Nanobody variants against Peptidase M15

An isoleucine on a helix, one turn from a lysine, marks the site considered here on Peptidase M15 from Caudoviricetes. The binder was a nanobody (VHH). All structures and effects on binding were computed, and none was measured.

Target sequence: MFKFEERWPNFSKKELACRCGSCSVDSWENINFESLDKLQKMRIALGFAMPISSAFRCKNHKSEKSKKEPGAHGHGQGFDIACSHEQALTILECARKFGFTGVGVKQKGGGRFVHVDDMPNEPGKNRPRPHVWSY

Starting nanobody: QVQLVESGGGVVQPGRSLRLSCAASGFTDNTLWVGWYRQAPGKQRELVARIASVVDITNYADSVKGRFTISRDNSKNTMYLQMNSLKPEDTAVYYCAAAEAGPDMGQTLHWGQGTQVTVSS

The two are predicted to dock like this:
Amino acid sequence: MFKFEERWPNFSKKELACRCGSCSVDSWENINFESLDKLQKMRIALGFAMPISSAFRCKNHKSEKSKKEPGAHGHGQGFDIACSHEQALTILECARKFGFTGVGVKQKGGGRFVHVDDMPNEPGKNRPRPHVWSY
Amino acid sequence: QVQLVESGGGVVQPGRSLRLSCAASGFTDNTLWVGWYRQAPGKQRELVARIASVVDITNYADSVKGRFTISRDNSKNTMYLQMNSLKPEDTAVYYCAAAEAGPDMGQTLHWGQGTQVTVSS
């Protein structure tokens, strides 16, 4: 058994949990632990804060309700990292080296983030990997 | 096993420069960053500067920003610390360090033997 704070010291259960309004913070437990390990390695290597604006999303989350299949966040493998400018570019540069093959970019206007995930290549589910997209 | 050997320390007057080198071997895919710590007499070791292993992103202690520059030459497996505008408070033993990700994401630091830097009139 591991302790959360020892394995993932730079993240909180709250920021990893579903923000649908009905889930408790314990929904963080739906995060894929291997995916979070990759995020923690990237955080340690880069040495700057990576606030998570979205991670796990349950099937009742507004962004998941309309999907036939759970997305990367619904699988607990997706992380939206609040970042902009130089830090966003650095994350884009190294995400694949840390095992993230899905990268989504939102870098205009407010609420800027970079999405990373390590979902398998599933073109039959309209989820090719490696893949980059913009919002 | 990670091995780190520092060189370039010495005695210098305030305002002068030194360049430290760290010859490194044994890095793995789990090596996350390399950098420099220092330890002044009676104080704990503190991070001075570090550089990520896979991209050229650097981090510095506030006390050295603008004066110190970390760099590396991957063809020589050597990391450098250029220390400009040295002050007496920079006097310390400087250690090269490497961070390895261990089991369950535990971070293990590997250390060199240290090199003395003394800044005095």

Residues were numbered sequentially along each chain, not by an antibody scheme. The starting nanobody could not be placed reliably on the target, so its contacts were unknown.

Variant 1. R50Y replaced an arginine in the nanobody's CDR2, whose partners were undefined, with a neutral aromatic side chain. When binding to the target was assessed, the variant was predicted to bind less strongly than the start. It had no dependable pose either, so no contact explained the loss.

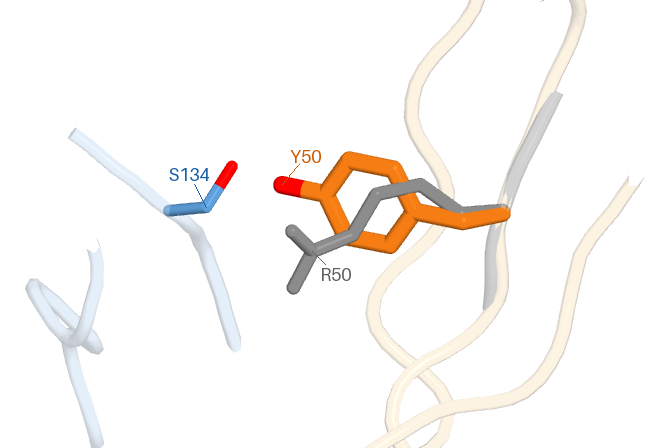
R50Y near target S134, with the earlier binder laid onto the new pose, the old side chain in gray, the new one in orange and target residues in blue. Each close-up shows one of several predicted models, with close polar atoms joined by dashes; the description keeps to bonds found in a majority of the models.

Variant 2. R50W put a larger ring system at the same position of the starting design. The model estimated that this diminished binding. The placement stayed uncertain, leaving open whether the added bulk or the lost charge mattered.

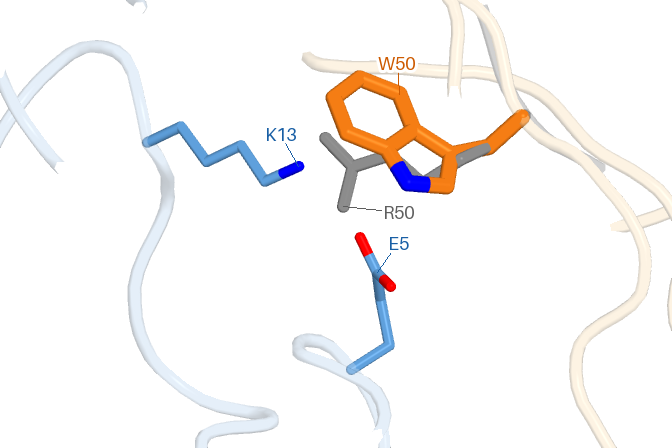
R50W with target E5 and K13, the earlier binder superposed on the new pose.

Variant 3. I57N exchanged a branched hydrophobic residue in CDR2 for a small polar amide. The computed verdict was reduced binding. Losing nonpolar surface may have been the cost, but there was no trustworthy complex in which to check this.

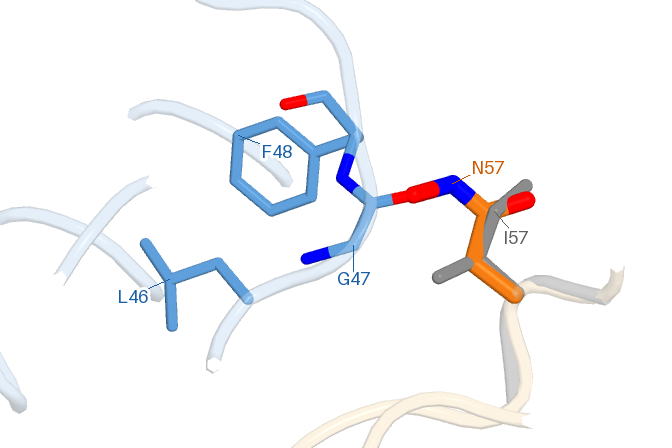
I57N with target L46, G47 and F48, the earlier binder laid onto the new pose.

Variant 4. V54I enlarged another CDR2 side chain by one carbon while keeping it branched and nonpolar. The variant was predicted to bind less strongly than the start. Its pose was unresolved, and the reason for the loss remained unknown.

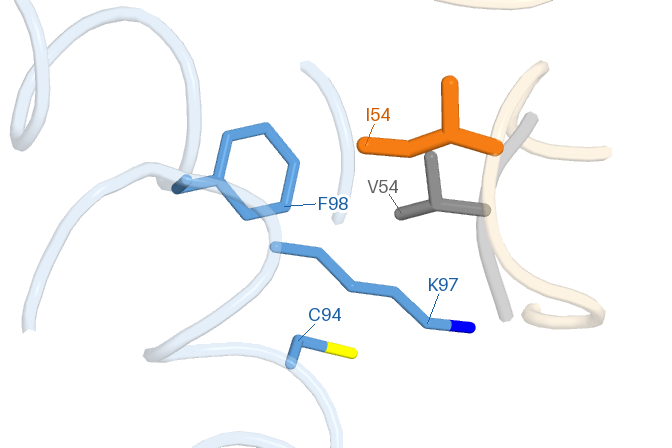
V54I beside target C94, K97 and F98.

Variant 5. R50K kept the positive charge at nanobody position 50 but swapped the flat guanidinium group for an amine. By the model's estimate, binding diminished. Charge alone apparently did not substitute for arginine, although no reliable contacts showed why.

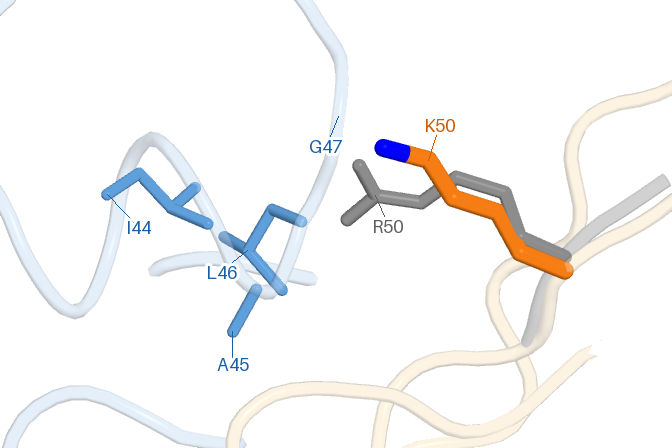
R50K beside target I44, A45, L46 and G47.

Variant 6. A52L replaced a methyl group in CDR2 with a much larger aliphatic side chain. The predicted verdict was reduced binding. Crowding was one possibility, which the uncertain pose could not confirm.

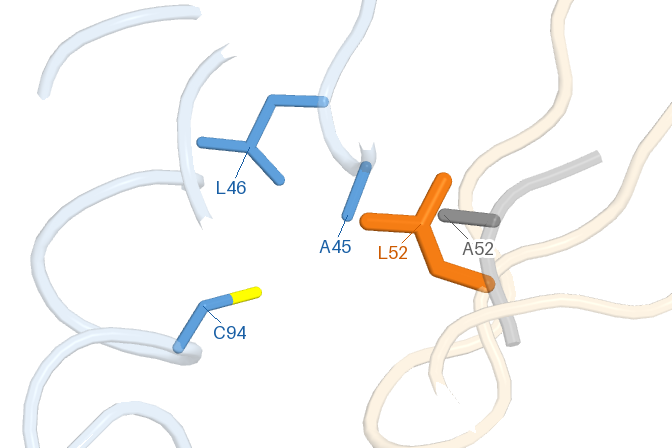
A52L with target A45, L46 and C94.

Variant 7. R50N/A52R in effect moved the arginine two places along CDR2 and left an amide behind. This variant was expected to bind less strongly than the start. With no settled pose and two changes at once, the loss could not be assigned to either.

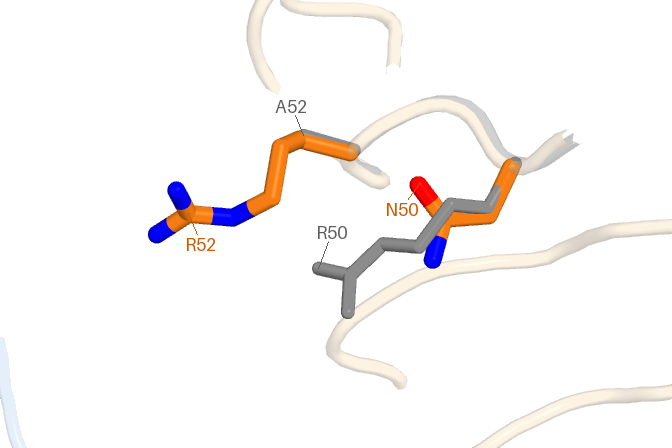
R50N/A52R, with the earlier binder laid onto the new pose and no target residue near enough to draw.

Variant 8. L32E put a negative charge in place of a hydrophobic CDR1 residue. The model estimated that binding diminished. It again gave no reliable complex to interpret, and the starting nanobody remained the best design so far.

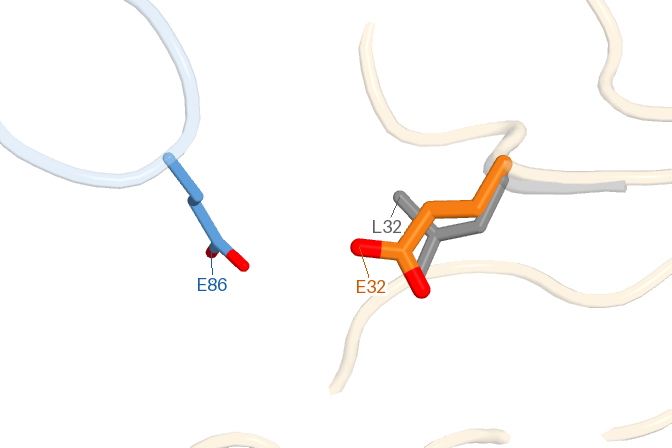
L32E near target E86, the earlier binder superposed on the new pose.

Variant 9. I57Y replaced the CDR2 isoleucine, which had no defined partners, with a phenol ring. The computed verdict was greatly improved binding. The nanobody now took a well-defined pose, with its Y57 lying against target L46, F48, E86 and T90. A flat ring probably covered the leucine and phenylalanine of this patch better than isoleucine or asparagine could, while its hydroxyl suited the polar neighbors. I57Y was carried forward.

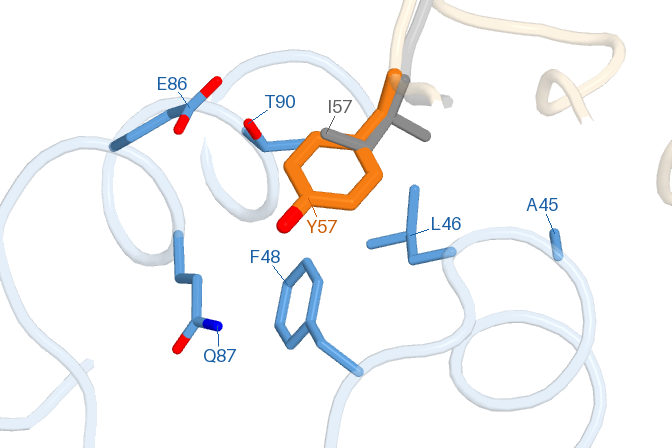
I57Y among target A45, L46, F48, E86, Q87 and T90.

Variant 10. L32Q changed the CDR1 leucine, which in the best design so far rested on target K41, I44 and A45. The variant was predicted to bind far less strongly, and it lost the defined pose. Leucine likely matched the nonpolar surface formed by those residues, including the hydrocarbon stem of the lysine, where an amide would be costly to bury. The earlier result with glutamate fitted this reading, and L32 was retained.

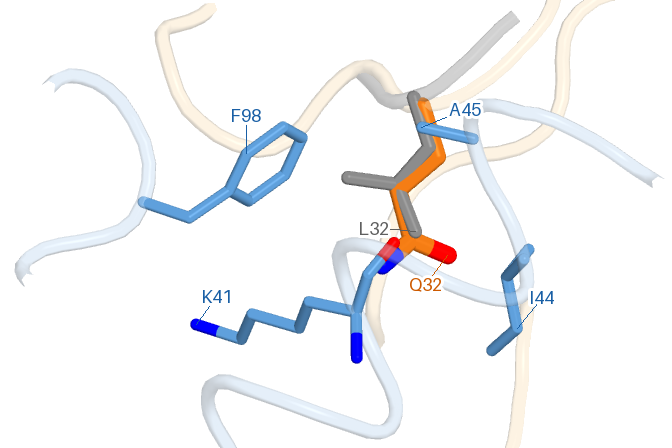
L32Q with target K41, I44, A45 and F98, the variant laid onto the earlier design's pose.

Variant 11. S53T/Y57H altered two CDR2 residues: S53 had no consistent target contact, and Y57 touched target L46, F48, E86 and T90. The model estimated that the pair boosted binding. T53 likewise found no steady partner. H57 no longer reached target E86, but it kept the packing against L46, F48 and T90 and hydrogen-bonded to the L46 backbone. A ring that could both pack and bond was the likelier source of the gain, though neither change was tested alone. Both were kept.

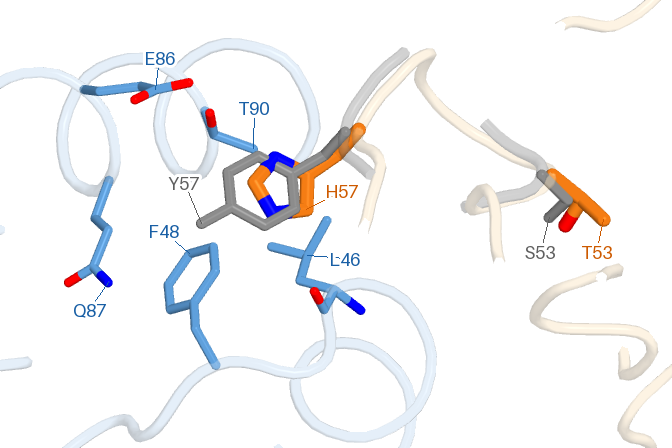
S53T/Y57H with target L46, F48, E86, Q87 and T90.

Variant 12. A101V enlarged a CDR3 alanine that made no lasting contact with the target. The predicted verdict was improved binding. V101 packed against target K41, which the nanobody's L32 also touched. The added methyl groups probably bridged a gap to the lysine's aliphatic stem, an example of a charged residue offering hydrophobic surface. A101V joined the best design so far.

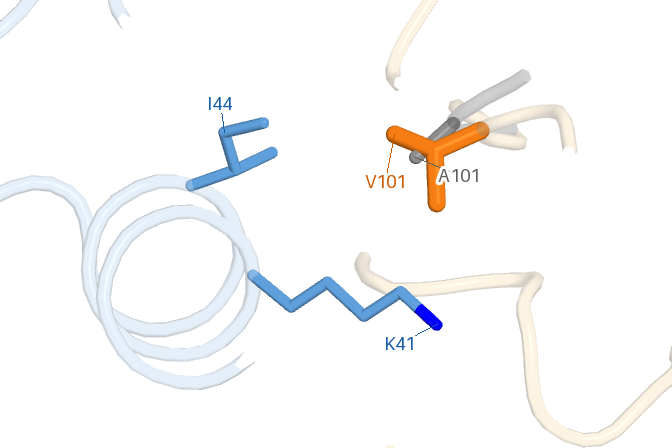
A101V beside target K41 and I44.

Variant 13. V55S/M105T introduced small hydroxyl side chains into two loops. V55 in CDR2 had lain against target E93 and C94, and M105 in CDR3 against target R7, D37, Q40 and K41. The variant was predicted to bind far less strongly than the best design so far and could no longer be placed with confidence. Both changes removed nonpolar surface, and threonine lacked methionine's reach, so either or both could have been responsible. Neither was kept.

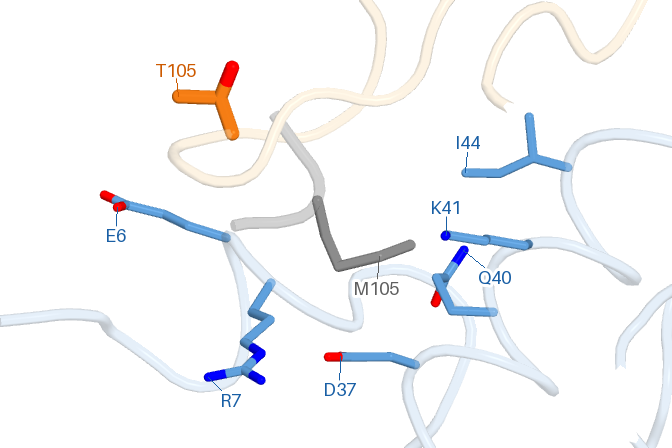
M105T with target E6, R7, D37, Q40, K41 and I44, the variant superposed on the earlier design's pose.

Variant 14. W33Y/M105Y changed the CDR1 tryptophan that touched target I44 and the methionine that spanned target R7, D37, Q40 and K41. The model estimated diminished binding. Y33 still met I44, whereas Y105 lay against target F2, R7 and D37 and gave up Q40 and K41. The nanobody's V101 also lost its contact with K41. A rigid ring may have followed this surface less well than flexible methionine, although the smaller ring at 33 could have contributed. The pair was dropped.

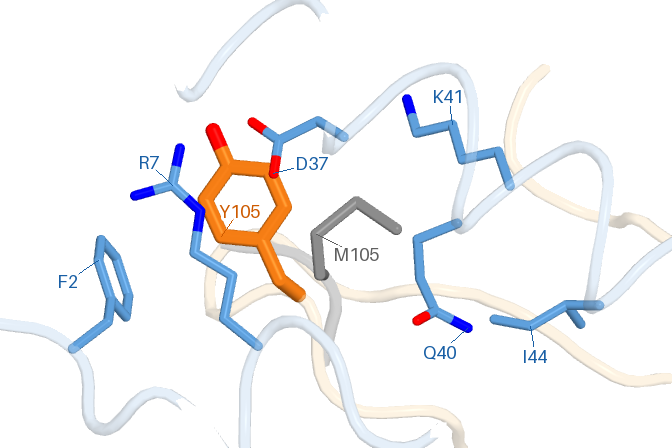
M105Y among target F2, R7, D37, Q40, K41 and I44.

Variant 15. R50F/A99L replaced the CDR2 arginine, which hydrogen-bonded to the backbone of target I44 and A45, and a CDR3 alanine with no steady partner. The computed verdict was improved binding. F50 gave up those bonds and rested on target G47, while L99 only grazed target I44. Elsewhere, nanobody N59 gained a hydrogen bond to the target L46 backbone, and nanobody Q107 came against I44. Glycine leaves its backbone open to a flat ring, and the interface may have settled more closely as a result. Still, F50 could not be credited alone, especially as tyrosine and tryptophan there had fared worse in the starting design. Both changes were carried forward.

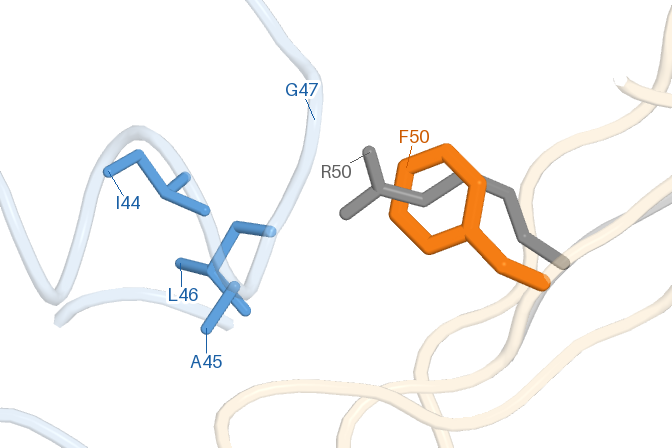
R50F beside target I44, A45, L46 and G47.

Variant 16. A52L was made again, now in a design whose A52 sat against target A45. The variant was predicted to bind far less strongly than the best design so far. L52 still touched A45, but nanobody W33, F50 and V55 lost their contacts with target I44, G47 and C94, respectively. The larger side chain probably acted as a wedge, keeping its own contact while lifting its neighbors away. Alanine was retained.

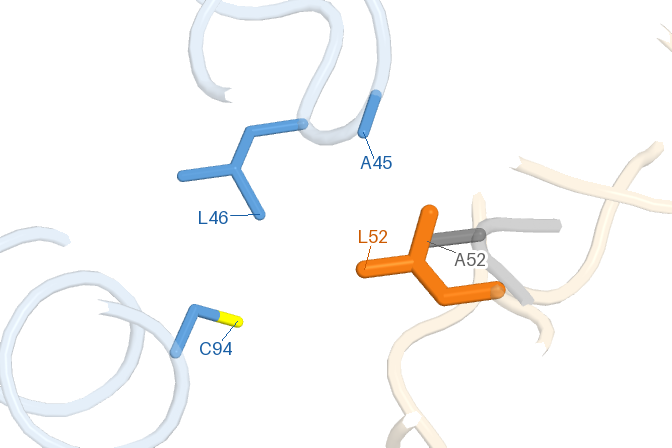
A52L beside target A45, L46 and C94.

Variant 17. A52W/Q107L changed the same alanine, facing target A45, together with the CDR3 glutamine that lay on target I44. The model estimated that binding diminished sharply, and no reliable pose remained. An indole at 52 would plausibly crowd a spot where leucine already seemed too large, but the effect of Q107L was not separated. Neither change was kept.

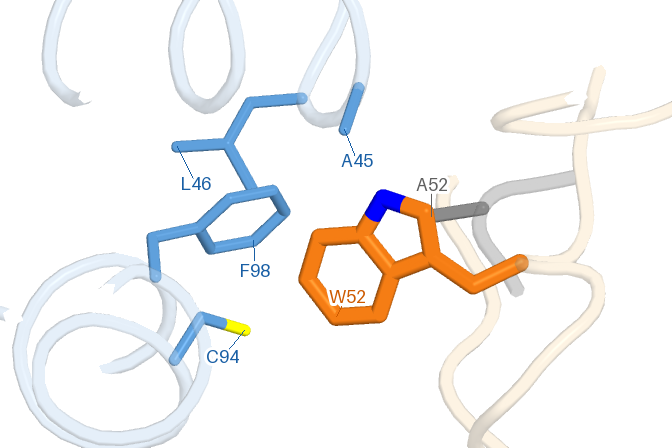
A52W with target A45, L46, C94 and F98.

Variant 18. W33F/H57L replaced the tryptophan on target I44 and the histidine that bonded to the target L46 backbone while touching L46, F48 and T90. The predicted verdict was greatly reduced binding. F33 had no steady contact, and L57 only brushed T90. Nanobody F50 also left target G47, V55 left target E93, and N59 lost its bond to the L46 backbone. Leucine's side chain offered neither a ring nor a hydrogen bond, and phenylalanine had less reach than tryptophan, so both may have loosened the interface. The pair was dropped.

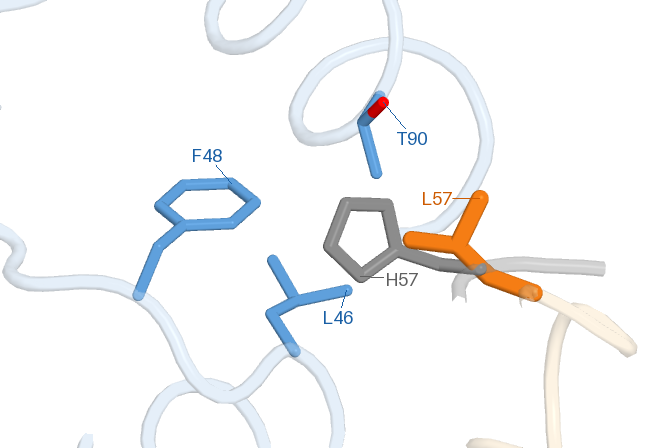
H57L with target L46, F48 and T90.

The best design overall was variant 15, which carried R50F/S53T/I57H/A99L/A101V relative to the start. It was predicted to bind far more strongly than the starting nanobody, through a confidently modelled interface.

Final nanobody: QVQLVESGGGVVQPGRSLRLSCAASGFTDNTLWVGWYRQAPGKQRELVAFIATVVDHTNYADSVKGRFTISRDNSKNTMYLQMNSLKPEDTAVYYCAALEVGPDMGQTLHWGQGTQVTVSS

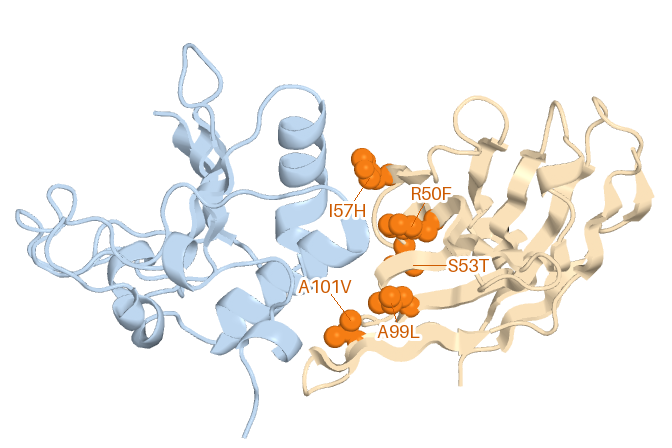
The final complex, with the target in pale blue, the nanobody in pale orange and the side chains that differ from the start as orange spheres.

Taken together, the predictions favored a binder that covered the target helix around K41, I44 and A45 with nonpolar side chains and met the following loop with rings and hydrogen bonds to its backbone. Nanobody position 57 did best with a ring against target L46, F48 and T90. Tyrosine brought the large predicted gain, and histidine, introduced alongside T53, also bonded to the L46 backbone, as N59 did in the final design. Phenylalanine at 50, over target G47, was favored in company with L99 and was never tested alone.

Along the helix, the favored nanobody residues were a hydrophobic L32, a large aromatic W33 on target I44, a compact V101 on target K41, and a long, flexible M105 across target R7, D37, Q40 and K41. Nanobody N30 hydrogen-bonded to K41, and Q107 added packing on I44. On the neighboring helical surface, nanobody V54 met target F98, and V55 met target E93 and C94.

The predictions argued against bulk at nanobody position 52, where alanine appeared to fill the available room, and against polar residues at 32 or side chains without a ring at 57. With less certainty, because the changes came in pairs, they also disfavored smaller rings at 33, serine at 55, and threonine or tyrosine at 105.